Designing an antibody against a Rhodanobacteraceae phosphatase-like domain

The target is the phosphatase-like domain of a beta-lactamase hydrolase-like protein from Rhodanobacteraceae. The site spans a loop near its N-terminus and neighbouring loops and helices, mixing nonpolar and charged side chains.

Target sequence: MNAYLPHQCCPENRLFCGGQPDEAQLADFAAAHPGGCVINLRPASETGDWDEAAVAKRLGLAYASVPVAGPQDLTQANAAAFARALEAHRGSPMLIHCATGQRVGALLALKAAWVDGCGTADALVAGRSGGLTALEPQVLDLLSRR

Starting antibody Fv: VH: QVQLQESGPGLVKPSETLSLTCTVSGGSISSRDYYWGWIRQPPGKGLEWIGSISYSGIKYYNPSLKSRVTISVDTSKNQFSLKMNSMTAADTAVYYCARVLRPTRRGGRSYTLNAFDYWGQGTLVTVSS VL: QSALTQPPSVSGAPGQRVAISCTGSSAIIQGNGGVHWYQQLPRTAPKLLIYGNSNRPSGVPDRFSGSQSGTSASLVITGLQPEDEADYFCQSIDAWSNDLVFGTGTKVTVL

Co-folded model of the target and the binder:
Amino acid sequence: MNAYLPHQCCPENRLFCGGQPDEAQLADFAAAHPGGCVINLRPASETGDWDEAAVAKRLGLAYASVPVAGPQDLTQANAAAFARALEAHRGSPMLIHCATGQRVGALLALKAAWVDGCGTADALVAGRSGGLTALEPQVLDLLSRR
Amino acid sequence: QVQLQESGPGLVKPSETLSLTCTVSGGSISSRDYYWGWIRQPPGKGLEWIGSISYSGIKYYNPSLKSRVTISVDTSKNQFSLKMNSMTAADTAVYYCARVLRPTRRGGRSYTLNAFDYWGQGTLVTVSS
Amino acid sequence: QSALTQPPSVSGAPGQRVAISCTGSSAIIQGNGGVHWYQQLPRTAPKLLIYGNSNRPSGVPDRFSGSQSGTSASLVITGLQPEDEADYFCQSIDAWSNDLVFGTGTKVTVL
């Protein structure tokens, strides 16, 4: 399987989760997955001059943003926004990323628990399938507040 | 074997802008296998990452320095550069350029290591005050 | 705080084993890419010694080894040699800030 993202995980077919891609990796994804979508969790303030939306547009990829800047953004509102972005592109190949992939795993877990209604164990499995490691203790703390 | 060499002024006045250039030889700055970074070390103190840049212009900055720092790449000269505004005495340090290990696409896996495998010799920058 | 903490110094006689710890939050220690280690000899640039928790670059003797567990990483030097007297720094990435964080540094003294 081609790797389009640093630290890539594939929790399900045509769903790619990981860290920040470069332009060549985005081009590889676009070529292999026409009609694909990029969901970027990095706030604009984090990426400097890199205009990923413009790169995605030039490559024919759909593009969505669900910014998560810090632990204060691990919220029910952002889990819901993430769920809406996923639903908006259901059936399309998806490339979901942040800087290192950890925030993607965190939101997958929080969506599973807070949007899909999964128990904590299943939510953590969902997060880990998307690459959750370093941020798992913070996710577990949030989920234990039920 | 790749070599990196810093160049620029050794003395900068307070409030002015530091401008340093790193020349890469024995390898291509355009390689997808690497990013290029700047690190500094105040005399007798530890190491502080300033920022990194890819051949395609993706930039990563130390959050505490981000407002004052610009990193750029010039592929035609095989160089990358650092500009740091509003210098103070606290910015006196040895400045290093270094190569950043970036993931390769081997066996369907890609990794970002963010390790610095080759370093320049360093250049001391003194902010006169 | 995204700091990586190391002991300020460790010492050992030639031939002994020394270990250097590097501790921090899970967001730094358990981050993708792993923990890296650098050796800095006096008045020289740092040299990559260990990357990705436990991998040695070509040319680094096998008496240097690294590991990571929990919120701690460790560099171990076996068969300590006089030329190992240097400063050692760990480094990783903070999963929140994306800062590439260096540890506080450890001076190894060979007795």

All structures and binding outcomes here are computed, not measured. Numbering is sequential along each chain. Antibody residues are marked heavy or light, and unmarked residues are the target's. The incumbent is the best design so far, initially the starting Fv, and each new design is made from it and compared with it.

1. Suppose we introduce heavy Y111F, light S26G and light N98Y. Is that an upgrade for predicted binding? No, a large downgrade. In the incumbent, heavy Y111 grazes H7, light S26 hydrogen-bonds to the A134 backbone, and light N98 bonds to E46 beside A99. The mutant cannot be placed reliably on the target. Tyrosine may be too bulky at light 98, but the other mutations each remove a hydroxyl and could share the blame.

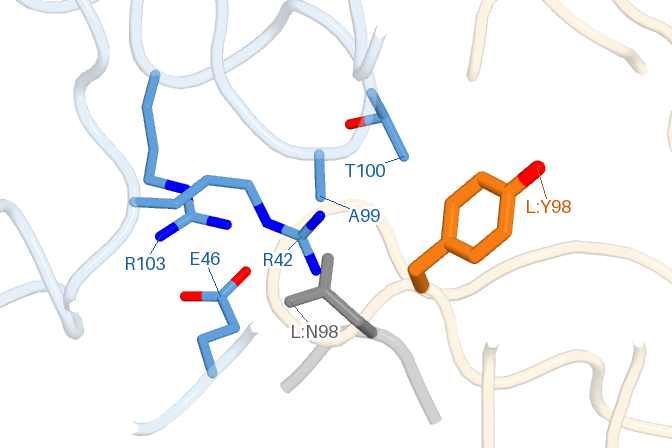
Light N98Y near R42, E46, A99, T100 and R103, with the old side chain gray, the new one orange and target residues blue. Only one of the repeated predictions is pictured each time, with dashes for its possible hydrogen bonds; the text follows the consensus of the predictions, so the two can differ.

2. Do heavy R102H, P103Y and S110L help or harm predicted binding? They help, and this design becomes the incumbent. Heavy Y103 keeps the proline's contact with P6 and adds a hydrogen bond to the Q20 backbone. Heavy L110 retains the backbone pairing with H7 and also leans on P6, as heavy T112 now does. Covering this nonpolar ring plausibly outweighs the loss of heavy R102's salt bridge to D22, though no mutation is tested alone.

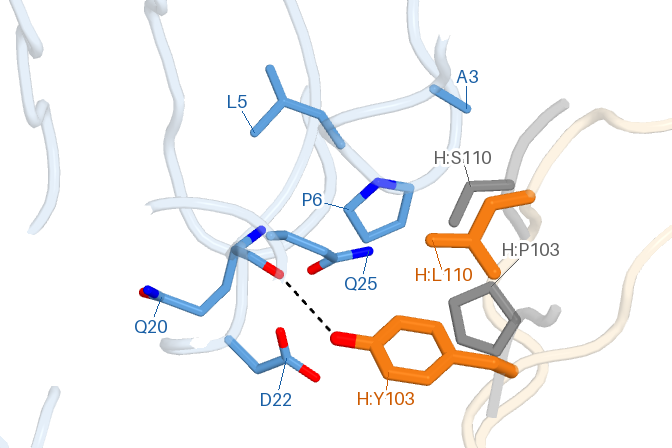
Heavy S110L and P103Y with A3, L5, P6, Q20, D22 and Q25.

3. Would heavy I58L, light W96T and light N98Y be worth keeping? No, predicted binding declines sharply, and no trustworthy pose emerges. In the incumbent, heavy I58 rests on D22 and W50, light N98 bonds to E46, and light W96 spreads over G70, P71, L74, R103 and L135. Threonine is probably too small to cover that largely nonpolar patch. Light N98Y is also a suspect, since design 1 shares it.

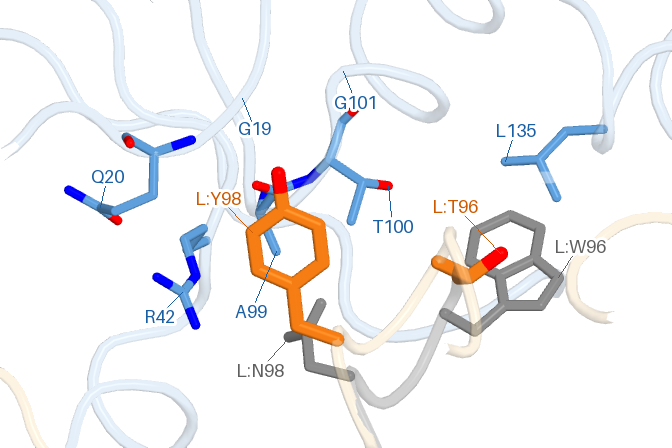
Light W96T and N98Y, laid onto the earlier design's pose, near Q20, R42, A99, T100 and L135.

4. With heavy R32S and T112I, would the antibody lose grip? No, its modelled grip tightens, making this the incumbent. Heavy S32 gives up the arginine's salt bridge and only brushes D22. Heavy I112 loses the threonine's side-chain hydrogen bond to H7, but keeps the backbone bond and extends its packing from P6 and H7 to T100. A nonpolar side chain seems acceptable here, although the gain belongs to the pair.

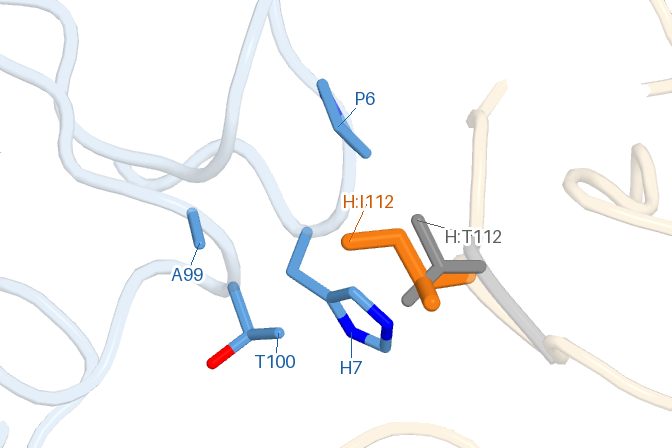
Heavy T112I beside P6, H7, A99 and T100.

5. Would you expect heavy Y103P, L110S and I112T to destabilise the complex? Yes, it is predicted to be less stable. These returns to the starting residues all lose their packing on P6. Heavy 103 also loses its Q20 bond, and heavy R109 its bond to the Q8 backbone. The backbone bonds to H7 survive and heavy S110 finds Q25, but polar contacts apparently cannot replace the lost cover.

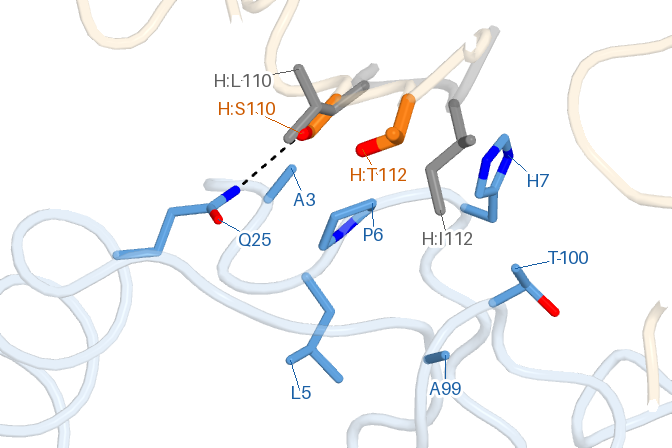
Heavy L110S and I112T with A3, L5, P6, H7, Q25, A99 and T100.

6. Suppose we swap in light S97N and N98S. Is that an upgrade? Yes, predicted binding improves, and this design takes over as incumbent. Light 97, previously without a lasting contact, now skims E46 and A69. Light S98 keeps the E46 hydrogen bond and sits against that residue, while dropping the bond to R103. The backbone of light W96 bonds to R103 instead, and heavy Y60 meets Q20. A smaller residue at light 98 may let the loop settle better.

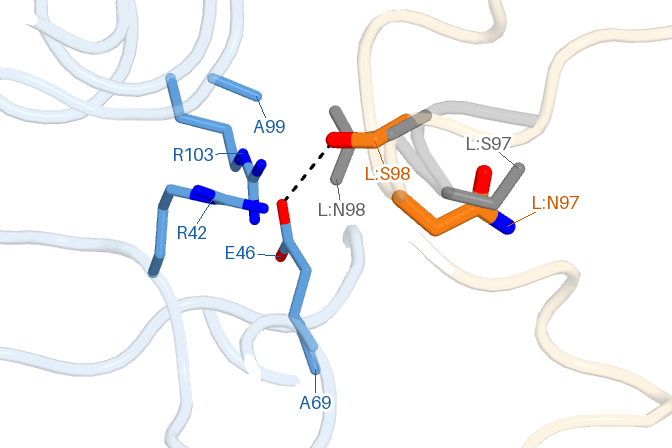
Light N98S and S97N among R42, E46, A69, A99 and R103.

7. Do heavy I58N, light N32P and light S98G help or harm? Neither, really, according to the prediction, so the incumbent stays. Heavy N58 holds W50 but leaves Q20 and D22. Light P32 packs on H7 and T100 but cannot donate the asparagine's hydrogen bond to the T100 backbone. Light G98 loses E46. New backbone bonds, from light A95 to T100 and light N97 to R42, may compensate.

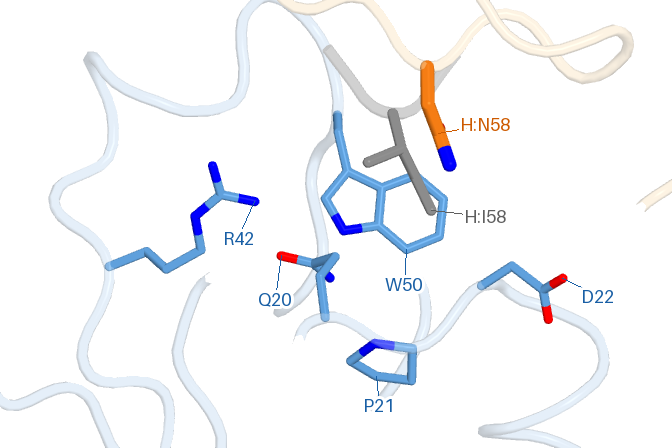
Heavy I58N with Q20, P21, D22, R42 and W50.

8. Would heavy I58N, heavy I112G and light N32P be worth adopting? Not especially; predicted binding barely changes. Heavy N58 again keeps only W50, and light P32 trades the T100 bond for contact with Q102. Heavy G112 loses its packing but retains the backbone bond to H7, which may matter more than the side chain. Elsewhere, light S26 reaches P137 and light S98 bonds to R42.

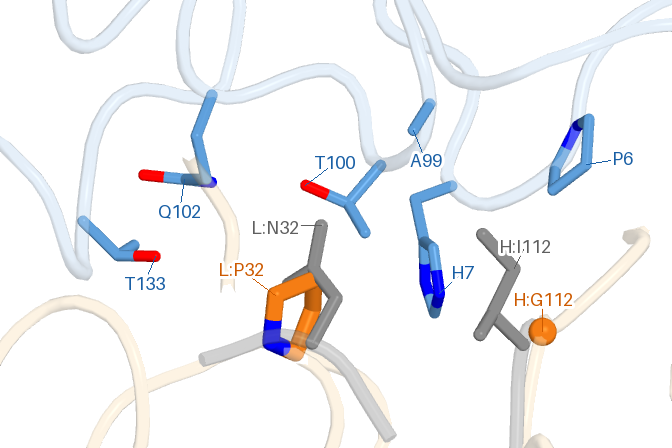
Light N32P and heavy I112G near P6, H7, A99, T100, Q102 and T133.

9. With just heavy I58N and light N32P, would the antibody lose grip? Yes, its modelled grip loosens. Heavy N58 hardly reaches even W50, light P32 lacks the T100 bond, and heavy Y60 leaves Q20 and R42. Asparagine is probably a poorer partner than isoleucine for the W50 ring. The contacts do not clearly explain why adding either glycine, in designs 7 and 8, offsets this pair's cost.

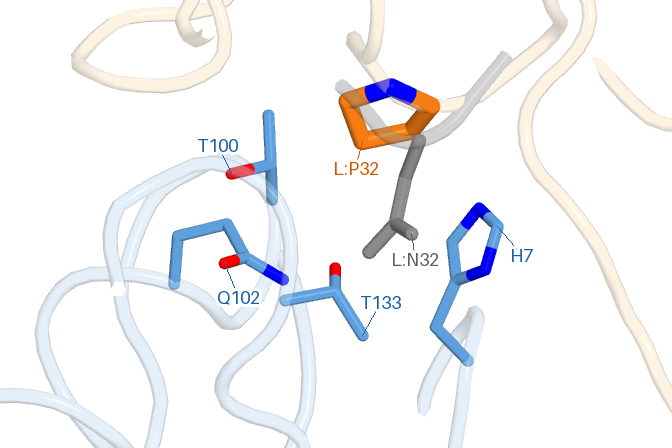
Light N32P beside H7, T100, Q102 and T133.

10. Would you expect heavy S56V and light W96M to destabilise the complex? Yes, its predicted stability falls steeply. Heavy V56 loses the serine's faint contacts with E23 and W50. Light M96 keeps the tryptophan's partners except Q138, along with the backbone bond to R103. Such modest changes hardly explain the drop. A flexible methionine may fill the patch less well than a broad, rigid ring, but the valine could also be responsible.

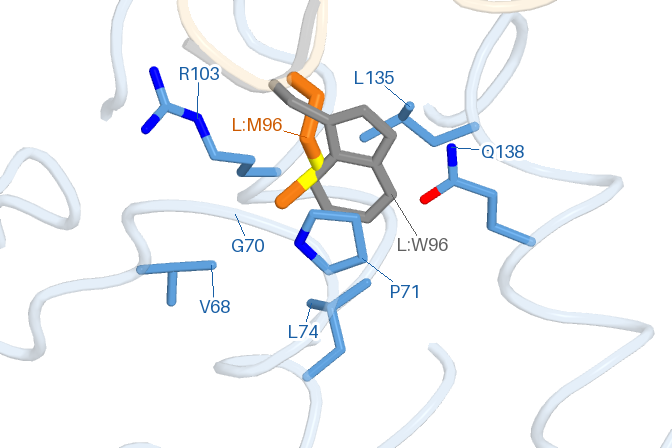
Light W96M among V68, G70, P71, L74, R103, L135 and Q138.

11. Suppose we try heavy K59T and light Q30M. Is that an upgrade? No, the prediction is more of a wash. Heavy T59 exchanges the D49 salt bridge and a backbone bond to R42 for a hydrogen bond to the T47 backbone. Light M30 rests on A134 as the glutamine does. The salt bridge appears replaceable, perhaps because water competes for such charges.

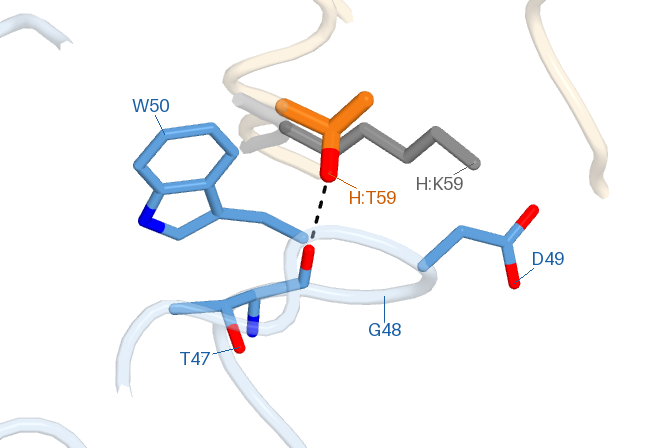
Heavy K59T with T47, G48, D49 and W50.

12. Do heavy I58N, light N32P and light S98N help or harm predicted binding? They harm it. Heavy N58 merely grazes Q20, T47 and W50, and light P32 again lacks the T100 bond. Light N98 lies against A99 without the serine's bond to E46, while heavy K66 lets go of S45. The result resembles design 9, so asparagine at light 98, unlike glycine, does not seem to offset the other mutations.

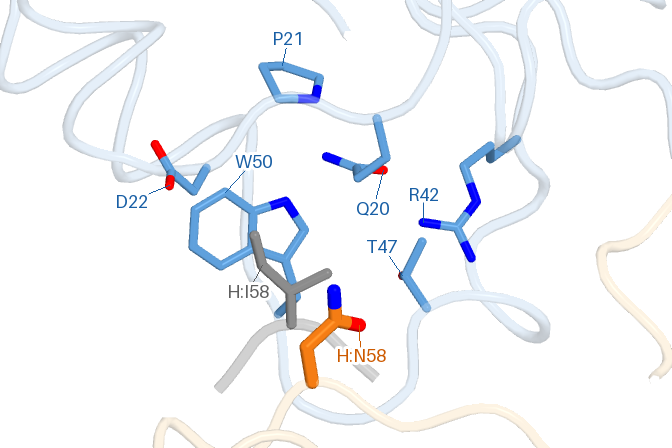
Heavy I58N near Q20, P21, D22, R42, T47 and W50.

13. Would heavy Y103N and light S98K be worth keeping? No, predicted binding declines greatly. Heavy N103 only brushes P6 and Q25, losing the tyrosine's packing and its Q20 bond. Light K98 bonds to the A69 backbone instead of pairing with E46. Lost cover on P6 could explain the result, as could a long, positive side chain near R42 and R103.

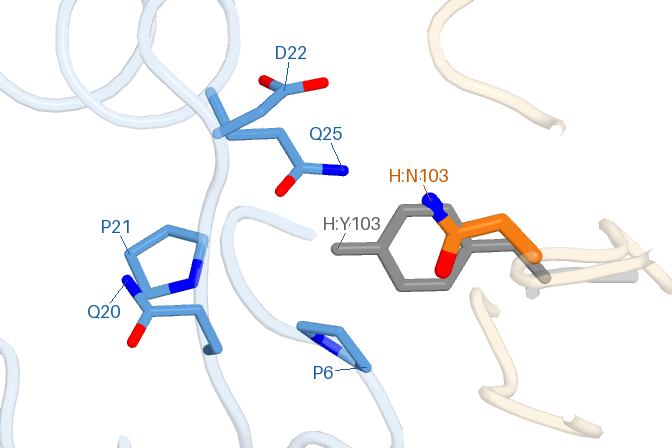
Heavy Y103N with P6, Q20, P21, D22 and Q25.

14. With heavy S32R and I112G, would the antibody lose grip? No, its modelled grip stays about the same, and the incumbent stands. Heavy R32 regains the D22 salt bridge and touches A24. Heavy G112 sheds its packing on P6, H7 and T100 but keeps the backbone bond. The effects may cancel, though design 8 also suggests that this side chain is dispensable.

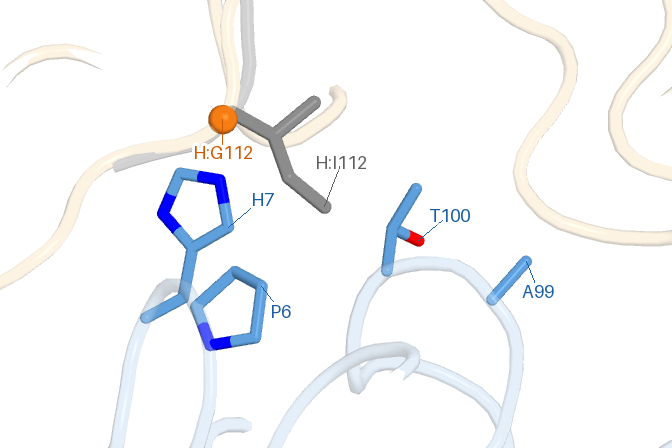
Heavy I112G beside P6, H7, A99 and T100.

The best design overall is design 6, which is predicted to bind far better than the start, with a confidently modelled interface. It carries heavy R32S, R102H, P103Y, S110L and T112I, plus light S97N and N98S.

Final sequence: VH: QVQLQESGPGLVKPSETLSLTCTVSGGSISSSDYYWGWIRQPPGKGLEWIGSISYSGIKYYNPSLKSRVTISVDTSKNQFSLKMNSMTAADTAVYYCARVLHYTRRGGRLYILNAFDYWGQGTLVTVSS VL: QSALTQPPSVSGAPGQRVAISCTGSSAIIQGNGGVHWYQQLPRTAPKLLIYGNSNRPSGVPDRFSGSQSGTSASLVITGLQPEDEADYFCQSIDAWNSDLVFGTGTKVTVL

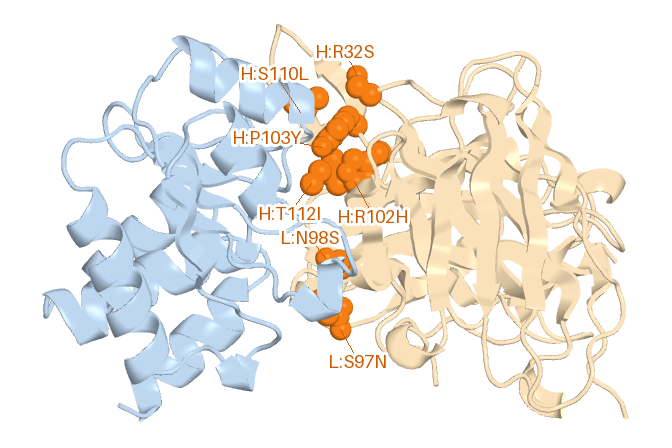
The whole final complex, with the target pale blue, the antibody pale orange and side chains that differ from the start as orange spheres.

What does this target want? The predictions favor covering P6 with large side chains, tyrosine at heavy 103 and leucine at heavy 110, while the backbones of heavy 110 and 112 bond to H7. Isoleucine suits heavy 112, though glycine is tolerated in the combinations tried. They also favor tryptophan at light 96 over the P71, L74 and L135 patch, and a small residue such as serine at light 98 beside E46. Nonpolar heavy I58 against W50 and hydrogen-bonding light N32 at T100 are best kept together. Salt bridges to D22 and D49 appear optional.

The predictions argue against tyrosine or lysine at light 98, and against smaller residues at light 96 or heavy 103. Each of these appears only alongside other mutations, so its individual cost remains an inference.